Researcher: A phenylalanine sits on the target's β-strands, among leucines and beside a glutamate. What protein is this, and what faces it?

The target sequence is: MASLKSRVPPKIMEKDFLLTILCPDKKLYEGRIKSLIVPSELGYLGVLANHAPLITNLVPGKITIRNPSDEITVLHAHGKGFLEVFKNNVTLLVSAA

The starting binder sequence is: QWQLVESGGGLVQAGGSLRLSCTASGFTFSDYGMGWYRQTAGNEREWVAFINPGGITGYADSVKGRFTISRDNAKNTVYLQMNSLKPEDTAVYYCAALVHLYIGGRGSARLYWGQGTPVTVSS

The two are predicted to dock like this:
Amino acid sequence: MASLKSRVPPKIMEKDFLLTILCPDKKLYEGRIKSLIVPSELGYLGVLANHAPLITNLVPGKITIRNPSDEITVLHAHGKGFLEVFKNNVTLLVSAA
Amino acid sequence: QWQLVESGGGLVQAGGSLRLSCTASGFTFSDYGMGWYRQTAGNEREWVAFINPGGITGYADSVKGRFTISRDNAKNTVYLQMNSLKPEDTAVYYCAALVHLYIGGRGSARLYWGQGTPVTVSS
Repeated sequence: MASLKSRVPPKIMEKDFLLTILCPDKKLYEGRIKSLIVPSELGYLGVLANHAPLITNLVPGKITIRNPSDEITVLHAHGKGFLEVFKNNVTLLVSAA
Repeated sequence: QWQLVESGGGLVQAGGSLRLSCTASGFTFSDYGMGWYRQTAGNEREWVAFINPGGITGYADSVKGRFTISRDNAKNTVYLQMNSLKPEDTAVYYCAALVHLYIGGRGSARLYWGQGTPVTVSS
């Protein structure tokens, strides 16, 4: 299956990723960040750049965001939602702010 | 011009099944994640299920094992098969498209909604 003859350059390992936090009627956050901690159904989940694809439930709790300048933003999920991770794009859909 | 049209809702007895459909037009369906939300009167919209372009799925705890999301990219349609329905599943069900714009490391995500299809599960 794999071909050793390919001249594909090595994948670039990104140090940050795009986070978008949406509720049904507005965008609560958008920016490149280096780490995210979210309240998933199985406990708090940390997400860094180059995370494997993932979809999981979010439960009420604290969302912690660290930007590339190490500034911390804290938001609160007040209801159920979900997290999607795909190709260094992370999207949170939450109920309301 | 984006359109999402839900269908397949209705009245059903507890323990029964329904299959919801959502047909998309005006965009390349296969590039986007698709999902289902539901809303009861007086409450906020609740996530139910999601399927990304690569086929990875996720479900709310309240529906795991009973609901199945699937997609048919040739028909621009996402489905929600709802089995073992309970009165608490009564809601208006909304289809949603999660649109990612991947342009040179700059991106945005937007959520587009259908009009909703009502489901009533009687005891």

Modeller: The target is an ATP synthase F1 complex delta/epsilon subunit N-terminal domain-containing protein from unclassified Candidatus Omnitrophota, possibly just one domain of it. The binder is a 123-residue nanobody, numbered sequentially rather than by an antibody scheme. All structures and outcomes here are computed, so every statement about binding is a prediction, not a measurement.

Your phenylalanine is Phe82, and it meets the binder's framework Trp47 and CDR2 Phe50. Each trial mutates the template, meaning the best design so far.

Researcher: Binder His100, in CDR3, hydrogen-bonds to target Glu84. What does His100→Asp do?

Modeller: It is computed to be unfavorable, and the variant has no reliable docked position. Aspartate would put a negative charge near that of Glu84, so repulsion is a plausible cause.

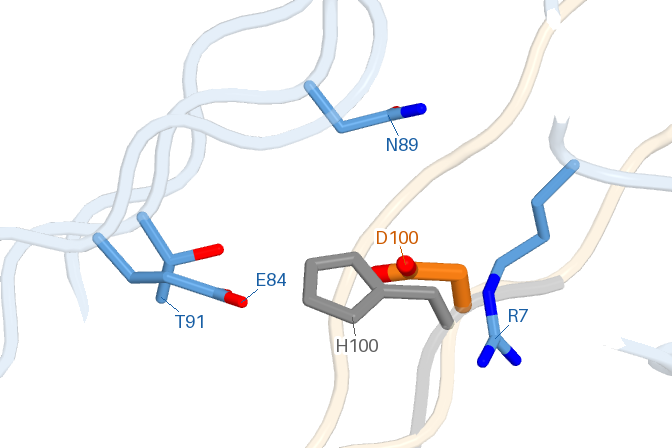
His100→Asp near target Glu84, Asn89 and Thr91, with the old side chain gray, the new one orange and target residues blue. Dashes in these pictures mark polar contacts in a single prediction; the text follows the consensus of the predictions, so the two can differ.

Researcher: Also in CDR3, Gly105 grazes target Arg32, while Leu111 rests against target Leu22 and Leu93. What about Gly105→Ile with Leu111→Gly?

Modeller: The pair is computed to be unfavorable, with the binder's placement uncertain. Glycine has no side chain to cover those two leucines, which may cost hydrophobic burial, though the isoleucine could also contribute.

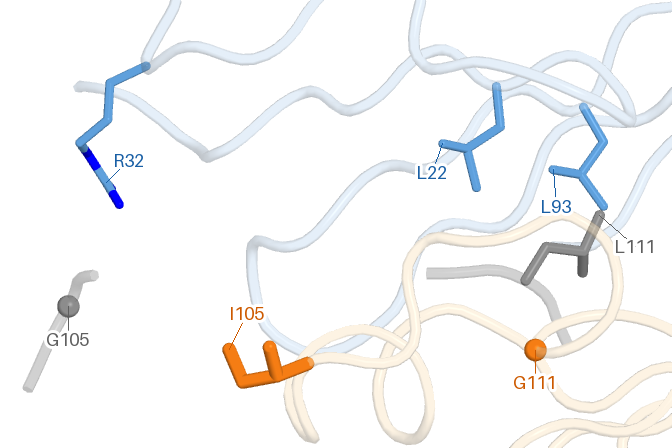
Leu111→Gly and Gly105→Ile overlaid on the template's pose, with target Leu22, Arg32 and Leu93.

Researcher: CDR3 Ala109 lies against target Thr20. Suppose Ala109→Leu comes with Leu111→Arg, over those same two target leucines?

Modeller: The computed effect is unfavorable, and no dependable pose emerges. Arginine would bring charge onto a nonpolar patch, and leucine might crowd Thr20. Either could be responsible.

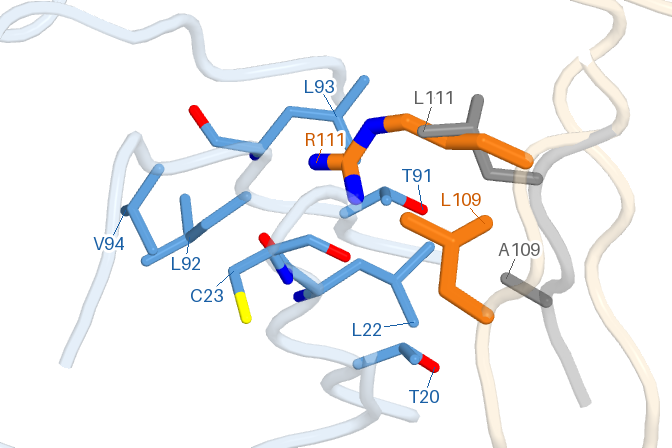
Ala109→Leu and Leu111→Arg overlaid on the template's pose, near target Thr20, Leu22 and Leu93.

Researcher: In CDR2, Phe50 contacts target Ile55, Phe82 and Glu84, and Ile56 also leans on Ile55. How do Phe50→Asn and Ile56→Asp fare?

Modeller: Together they are computed to be unfavorable, and the new contacts cannot be assigned with confidence. Two smaller, polar side chains probably cover this largely hydrophobic surface poorly.

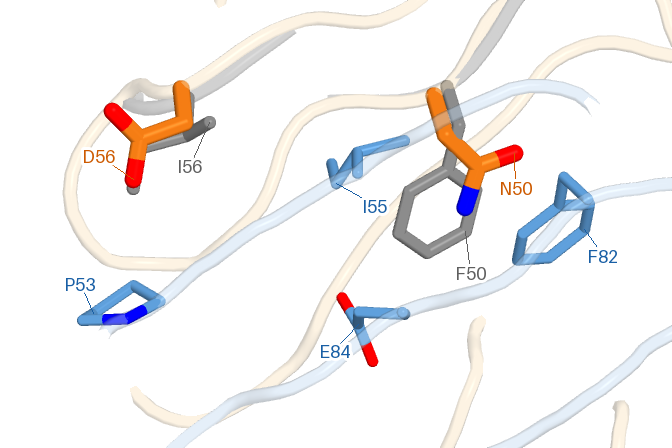
Phe50→Asn and Ile56→Asp with target Pro53, Ile55, Phe82 and Glu84.

Researcher: What of His100→Thr with Gly107→Val in CDR3? The histidine bonds to target Glu84, and the glycine skims target Leu18 and Glu30.

Modeller: This variant is computed to be unfavorable, so the starting design remains the template. Its pose is unresolved. Threonine may not replace the histidine's contacts, or valine may hinder a backbone turn that glycine allows.

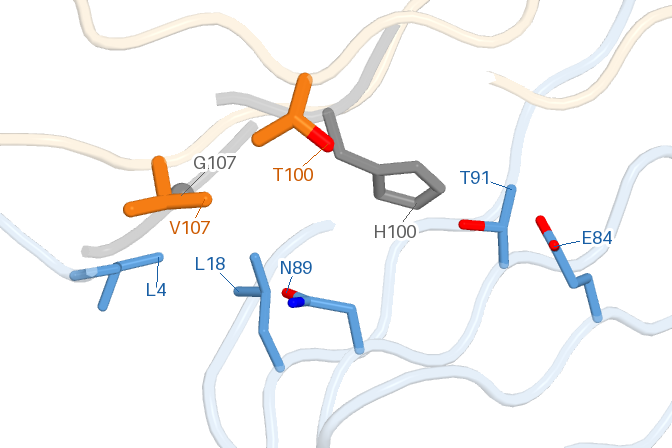
Gly107→Val and His100→Thr near target Leu18, Glu84, Asn89 and Thr91.

Researcher: CDR2 Gly54 has no consistent contact with the target. What happens with Gly54→Ile?

Modeller: It is computed to be strongly favorable, and this variant becomes the template. Ile54 settles against target Phe86, as does the binder's neighboring Pro53. Binder Trp47 also gains hydrogen bonds to target Asn57 and the backbone of target Gly81. The likely explanation is that a branched hydrocarbon covers an aromatic ring that glycine leaves exposed, extending the interface.

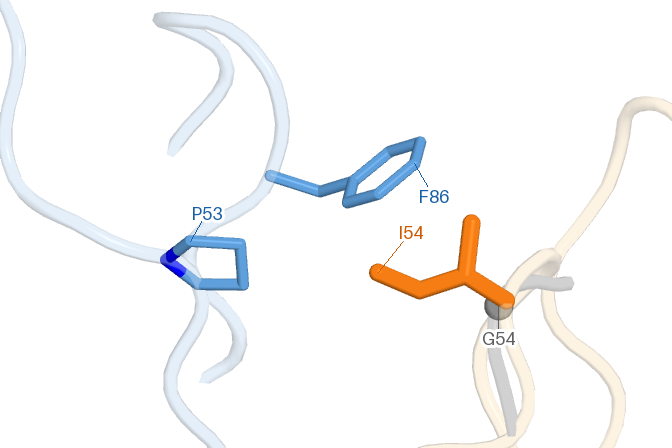
Gly54→Ile with target Pro53 and Phe86.

Researcher: Nearby, binder Thr57 just brushes target Ile55. And Thr57→Glu?

Modeller: The computed effect is neutral, so the template keeps threonine. Glutamate makes the same marginal contact, suggesting that its charge can stay in solvent.

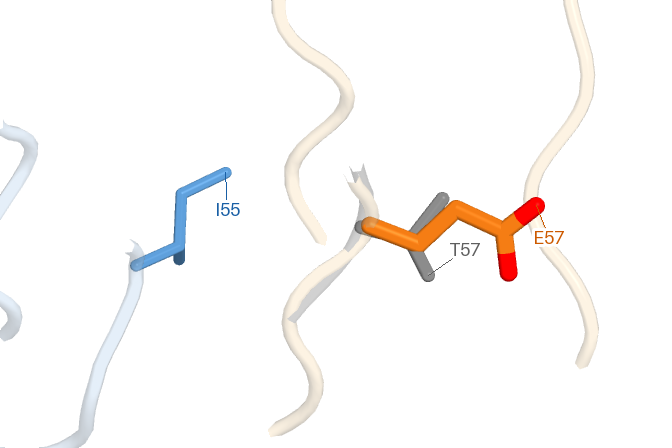
Thr57→Glu beside target Ile55.

Researcher: Binder Ile56 now touches target Pro53 and Ile55, and binder Gly58 scarcely reaches Ile55. What comes of Ile56→Pro with Gly58→Leu?

Modeller: They are computed to make little difference and are not kept. Pro56 retains only Ile55, while Leu58 reaches target Ile55, Thr56, Asn57 and Phe82. Binder Glu44 gains a hydrogen bond to the target's Ala96 backbone, and binder Asn52 gains one to target Glu84. However, binder Tyr37 leaves target Phe82 and Leu93, and binder Trp47 loses its bond to Asn57. The gains and losses may cancel.

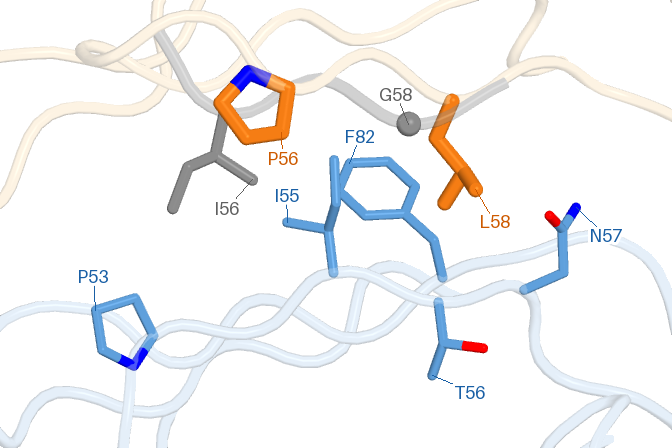
Gly58→Leu and Ile56→Pro with target Pro53, Ile55, Thr56, Asn57 and Phe82.

Researcher: Consider Phe50→Asn with Ser108→Lys. The phenylalanine covers target Ile55, Phe82 and Glu84, and the CDR3 serine hydrogen-bonds to target Lys27 and Glu30.

Modeller: That combination is computed to be strongly unfavorable, without a trustworthy pose. Both variants carrying Asn50 fall behind, which suggests the aromatic ring matters, although neither isolates it. A long lysine could also disrupt the serine's bonding arrangement and repel Lys27.

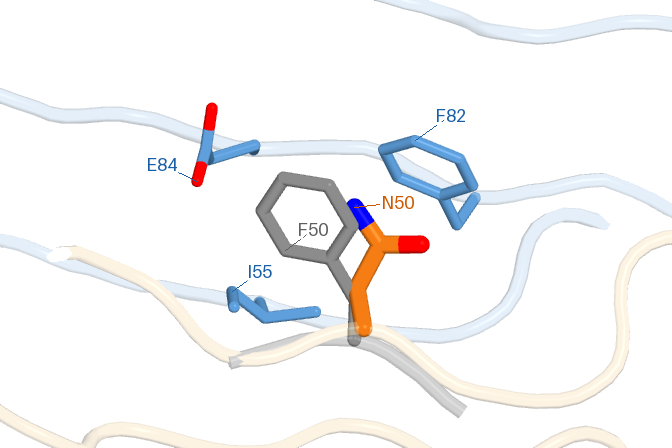
Phe50→Asn with target Ile55, Phe82 and Glu84.

Researcher: In this template, CDR3 Tyr102 hydrogen-bonds to target Asn89. How does Tyr102→Leu compare?

Modeller: It is computed to be neutral, and tyrosine stays. Leucine makes no lasting target contact, and binder Trp47 loses its bond to target Asn57. Neither hydrogen bond seems essential, perhaps because water can satisfy the same groups.

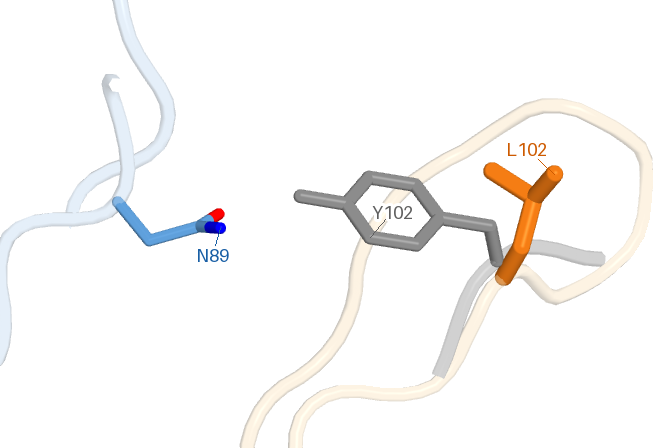
Tyr102→Leu beside target Asn89.

Researcher: Binder Pro53 sits against target Phe86, while CDR3 Arg110 lightly touches target Leu22 and Lys27. What do Pro53→Ser and Arg110→Asp give?

Modeller: A strongly unfavorable computed result. Ser53 only grazes Phe86, and Asp110 stays marginal. Binder Tyr37 loses contact with target Phe82, and binder Ser108 loses its bond to Lys27. Removing proline's nonpolar ring may weaken the packing and loosen CDR2, but aspartate could also disturb the bonding around Lys27.

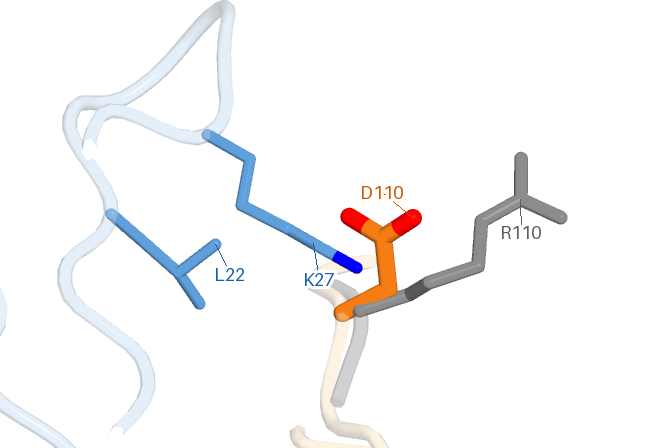
Arg110→Asp with target Leu22 and Lys27.

Researcher: Back at binder Thr57, on the fringe of target Ile55, what does Thr57→Val do?

Modeller: Predicted binding is essentially unchanged, and the mutation is not adopted. Valine is about the size of threonine and hardly reaches Ile55 either, so its extra hydrophobicity apparently goes unused.

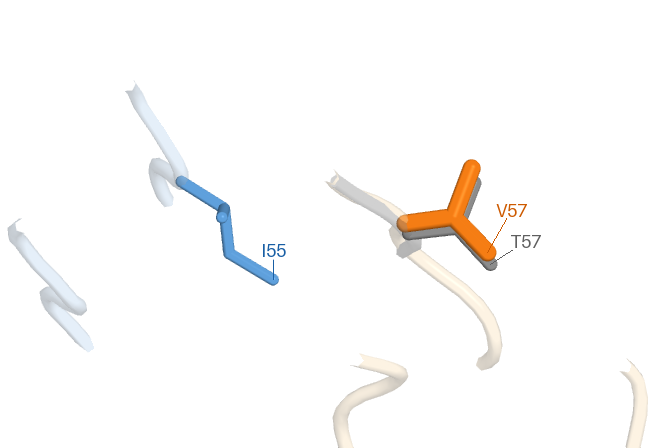
Thr57→Val beside target Ile55.

Researcher: Binder His100 now rests on target Asn89, and binder Ser108 bonds to target Lys27 and Glu30. What about His100→Val with Ser108→Thr?

Modeller: The pair is computed to be neutral, leaving the template as it is. Valine still meets Asn89, threonine preserves the serine's bonds, and binder Glu44 gains contact with target Ala96. Histidine therefore seems dispensable in this template, and threonine presumably works at 108 because it too has a hydroxyl.

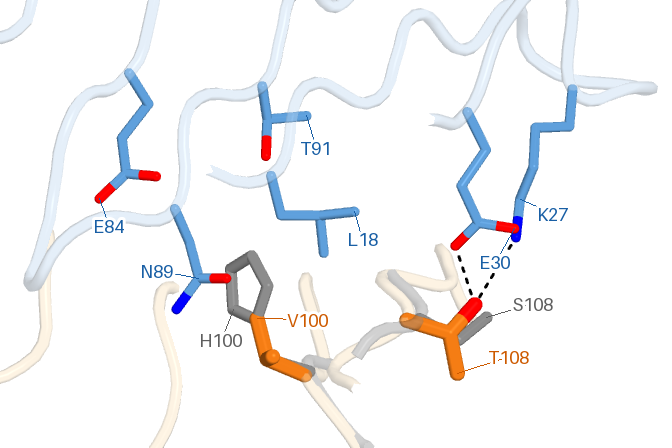
Ser108→Thr and His100→Val near target Lys27, Glu30, Glu84 and Asn89.

Researcher: Take Gly107→Pro with Arg110→Asn in CDR3. The glycine skims target Leu18 and Glu30, and the arginine skims target Leu22 and Lys27.

Modeller: These are computed to be favorable, and both enter the template. Pro107 nestles against Leu18, and Asn110 hydrogen-bonds to Lys27. In the framework, Tyr37 trades target Phe82 and Leu93 for target Pro24 and a bond to the target's Ser95 backbone. Binder Trp47 picks up Leu93 but loses its bond to target Asn57.

Proline may stiffen the loop while adding nonpolar contact, and asparagine offers Lys27 a neutral partner in place of a like charge. The trial cannot divide the credit.

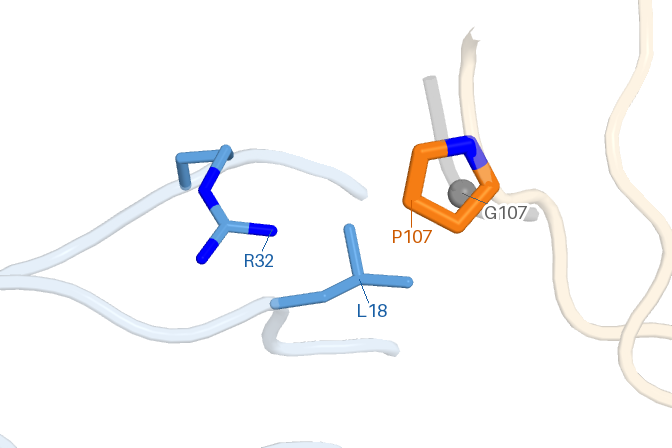
Gly107→Pro with target Leu18 and Arg32.

Researcher: CDR2 Tyr59 makes a backbone hydrogen bond to target Asn57, and CDR3 Leu101 has no regular target partner. How do Tyr59→Asp and Leu101→Glu turn out?

Modeller: The computed change is favorable, so both are carried forward. Asp59 keeps the backbone bond, and Glu101 still lacks a steady contact. Binder Tyr37 gains packing against target Ser95. Meanwhile, the binder loses Lys64's salt bridge to target Glu41, Pro107's contact with target Leu18, and Ala109's backbone bond to target Glu30. These contacts do not explain the improvement.

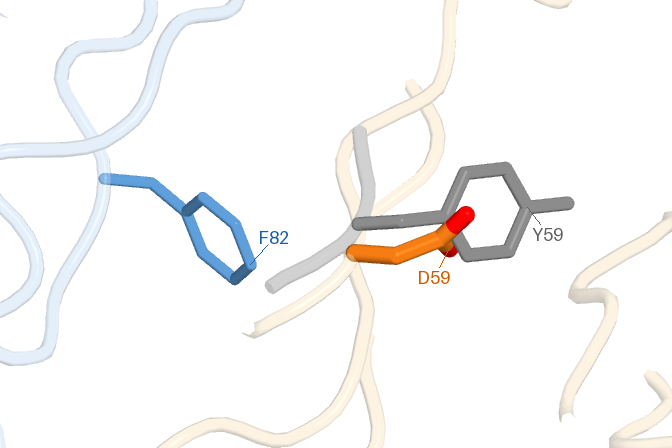
Tyr59→Asp with target Phe82.

Researcher: Binder Ile56 contacts target Pro53 and Ile55, and CDR3 Leu98 lies on target Thr91. What follows from Ile56→Thr with Leu98→Val?

Modeller: They are computed to be strongly unfavorable. Thr56 keeps only Ile55, and Val98 merely brushes target Leu22, Thr91 and Leu93. Binder Tyr37 loses its hold on target Ser95, although binder Phe50 and Asn52 gain contact with Ile55 and binder Ala109 regains its bond to target Glu30. The smaller side chains probably leave looser packing, with neither mutation singled out.

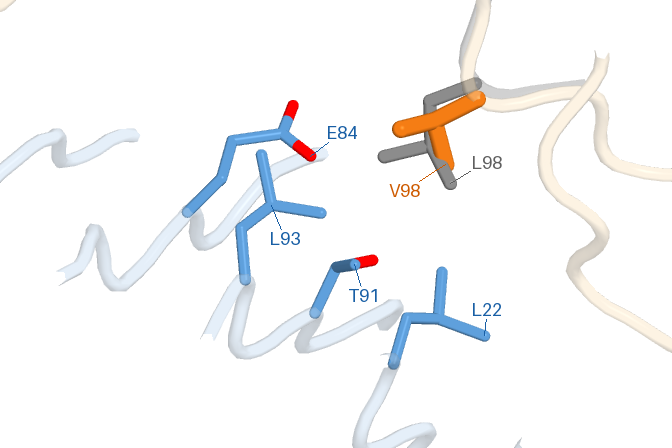
Leu98→Val with target Leu22, Glu84, Thr91 and Leu93.

Researcher: Binder Thr57 still only grazes target Ile55. And Thr57→Met?

Modeller: Its computed effect is strongly unfavorable. Methionine touches Ile55 just as faintly, so the contacts offer no explanation. Glutamate and valine are neutral here, though in an earlier template.

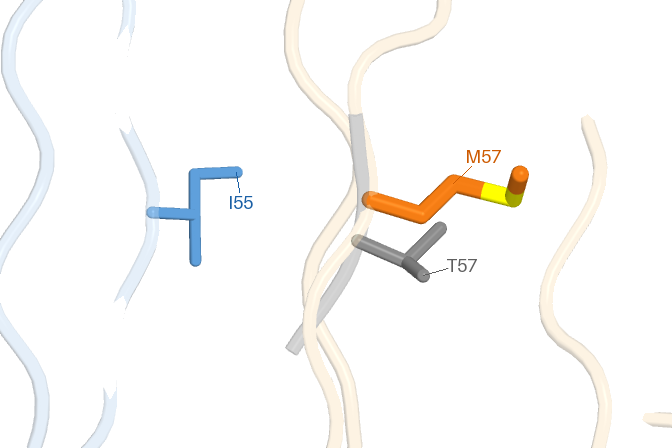
Thr57→Met beside target Ile55.

Researcher: Which design ranks highest overall?

Modeller: The one carrying Gly54→Ile, Tyr59→Asp, Leu101→Glu, Gly107→Pro and Arg110→Asn. It is computed to be strongly favorable relative to the start, with a confidently predicted interface.

Its sequence is: QWQLVESGGGLVQAGGSLRLSCTASGFTFSDYGMGWYRQTAGNEREWVAFINPIGITGDADSVKGRFTISRDNAKNTVYLQMNSLKPEDTAVYYCAALVHEYIGGRPSANLYWGQGTPVTVSS

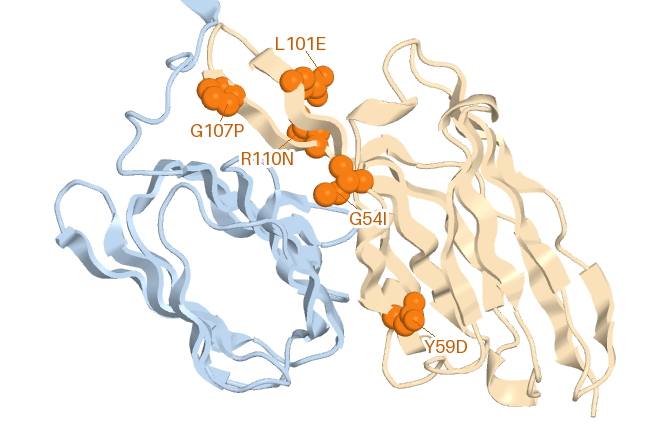
The final complex, with the target pale blue, the binder pale orange and side chains that differ from the start as orange spheres.

Researcher: What does this target want from a binder?

Modeller: The predictions favor broad nonpolar coverage of its strands. The clearest evidence is for isoleucine at binder position 54, which joins binder Pro53 on target Phe86. The binder's aromatic Trp47 and Phe50 cover target Phe82 and Leu93. Its aliphatic Ile56, Leu98 and Leu111 meet target Ile55, Thr91 and the Leu22–Leu93 pair, respectively. Framework Tyr37 and Trp113 contact target Pro24, though no trial mutates them or Trp47.

At the polar edge, the predictions favor compact, neutral hydrogen-bonding groups: a hydroxyl at binder 108 for target Lys27 and Glu30, and asparagine at 110 together with proline at 107. Binder Asp59 and Glu101 are favored as a pair, for unclear reasons.

They disfavor aspartate at binder 100, near target Glu84, and methionine at binder 57. On the evidence of paired mutations only, they also argue against shrinking the hydrophobic side chains at binder positions 50, 53, 56, 98 and 111 or making them polar.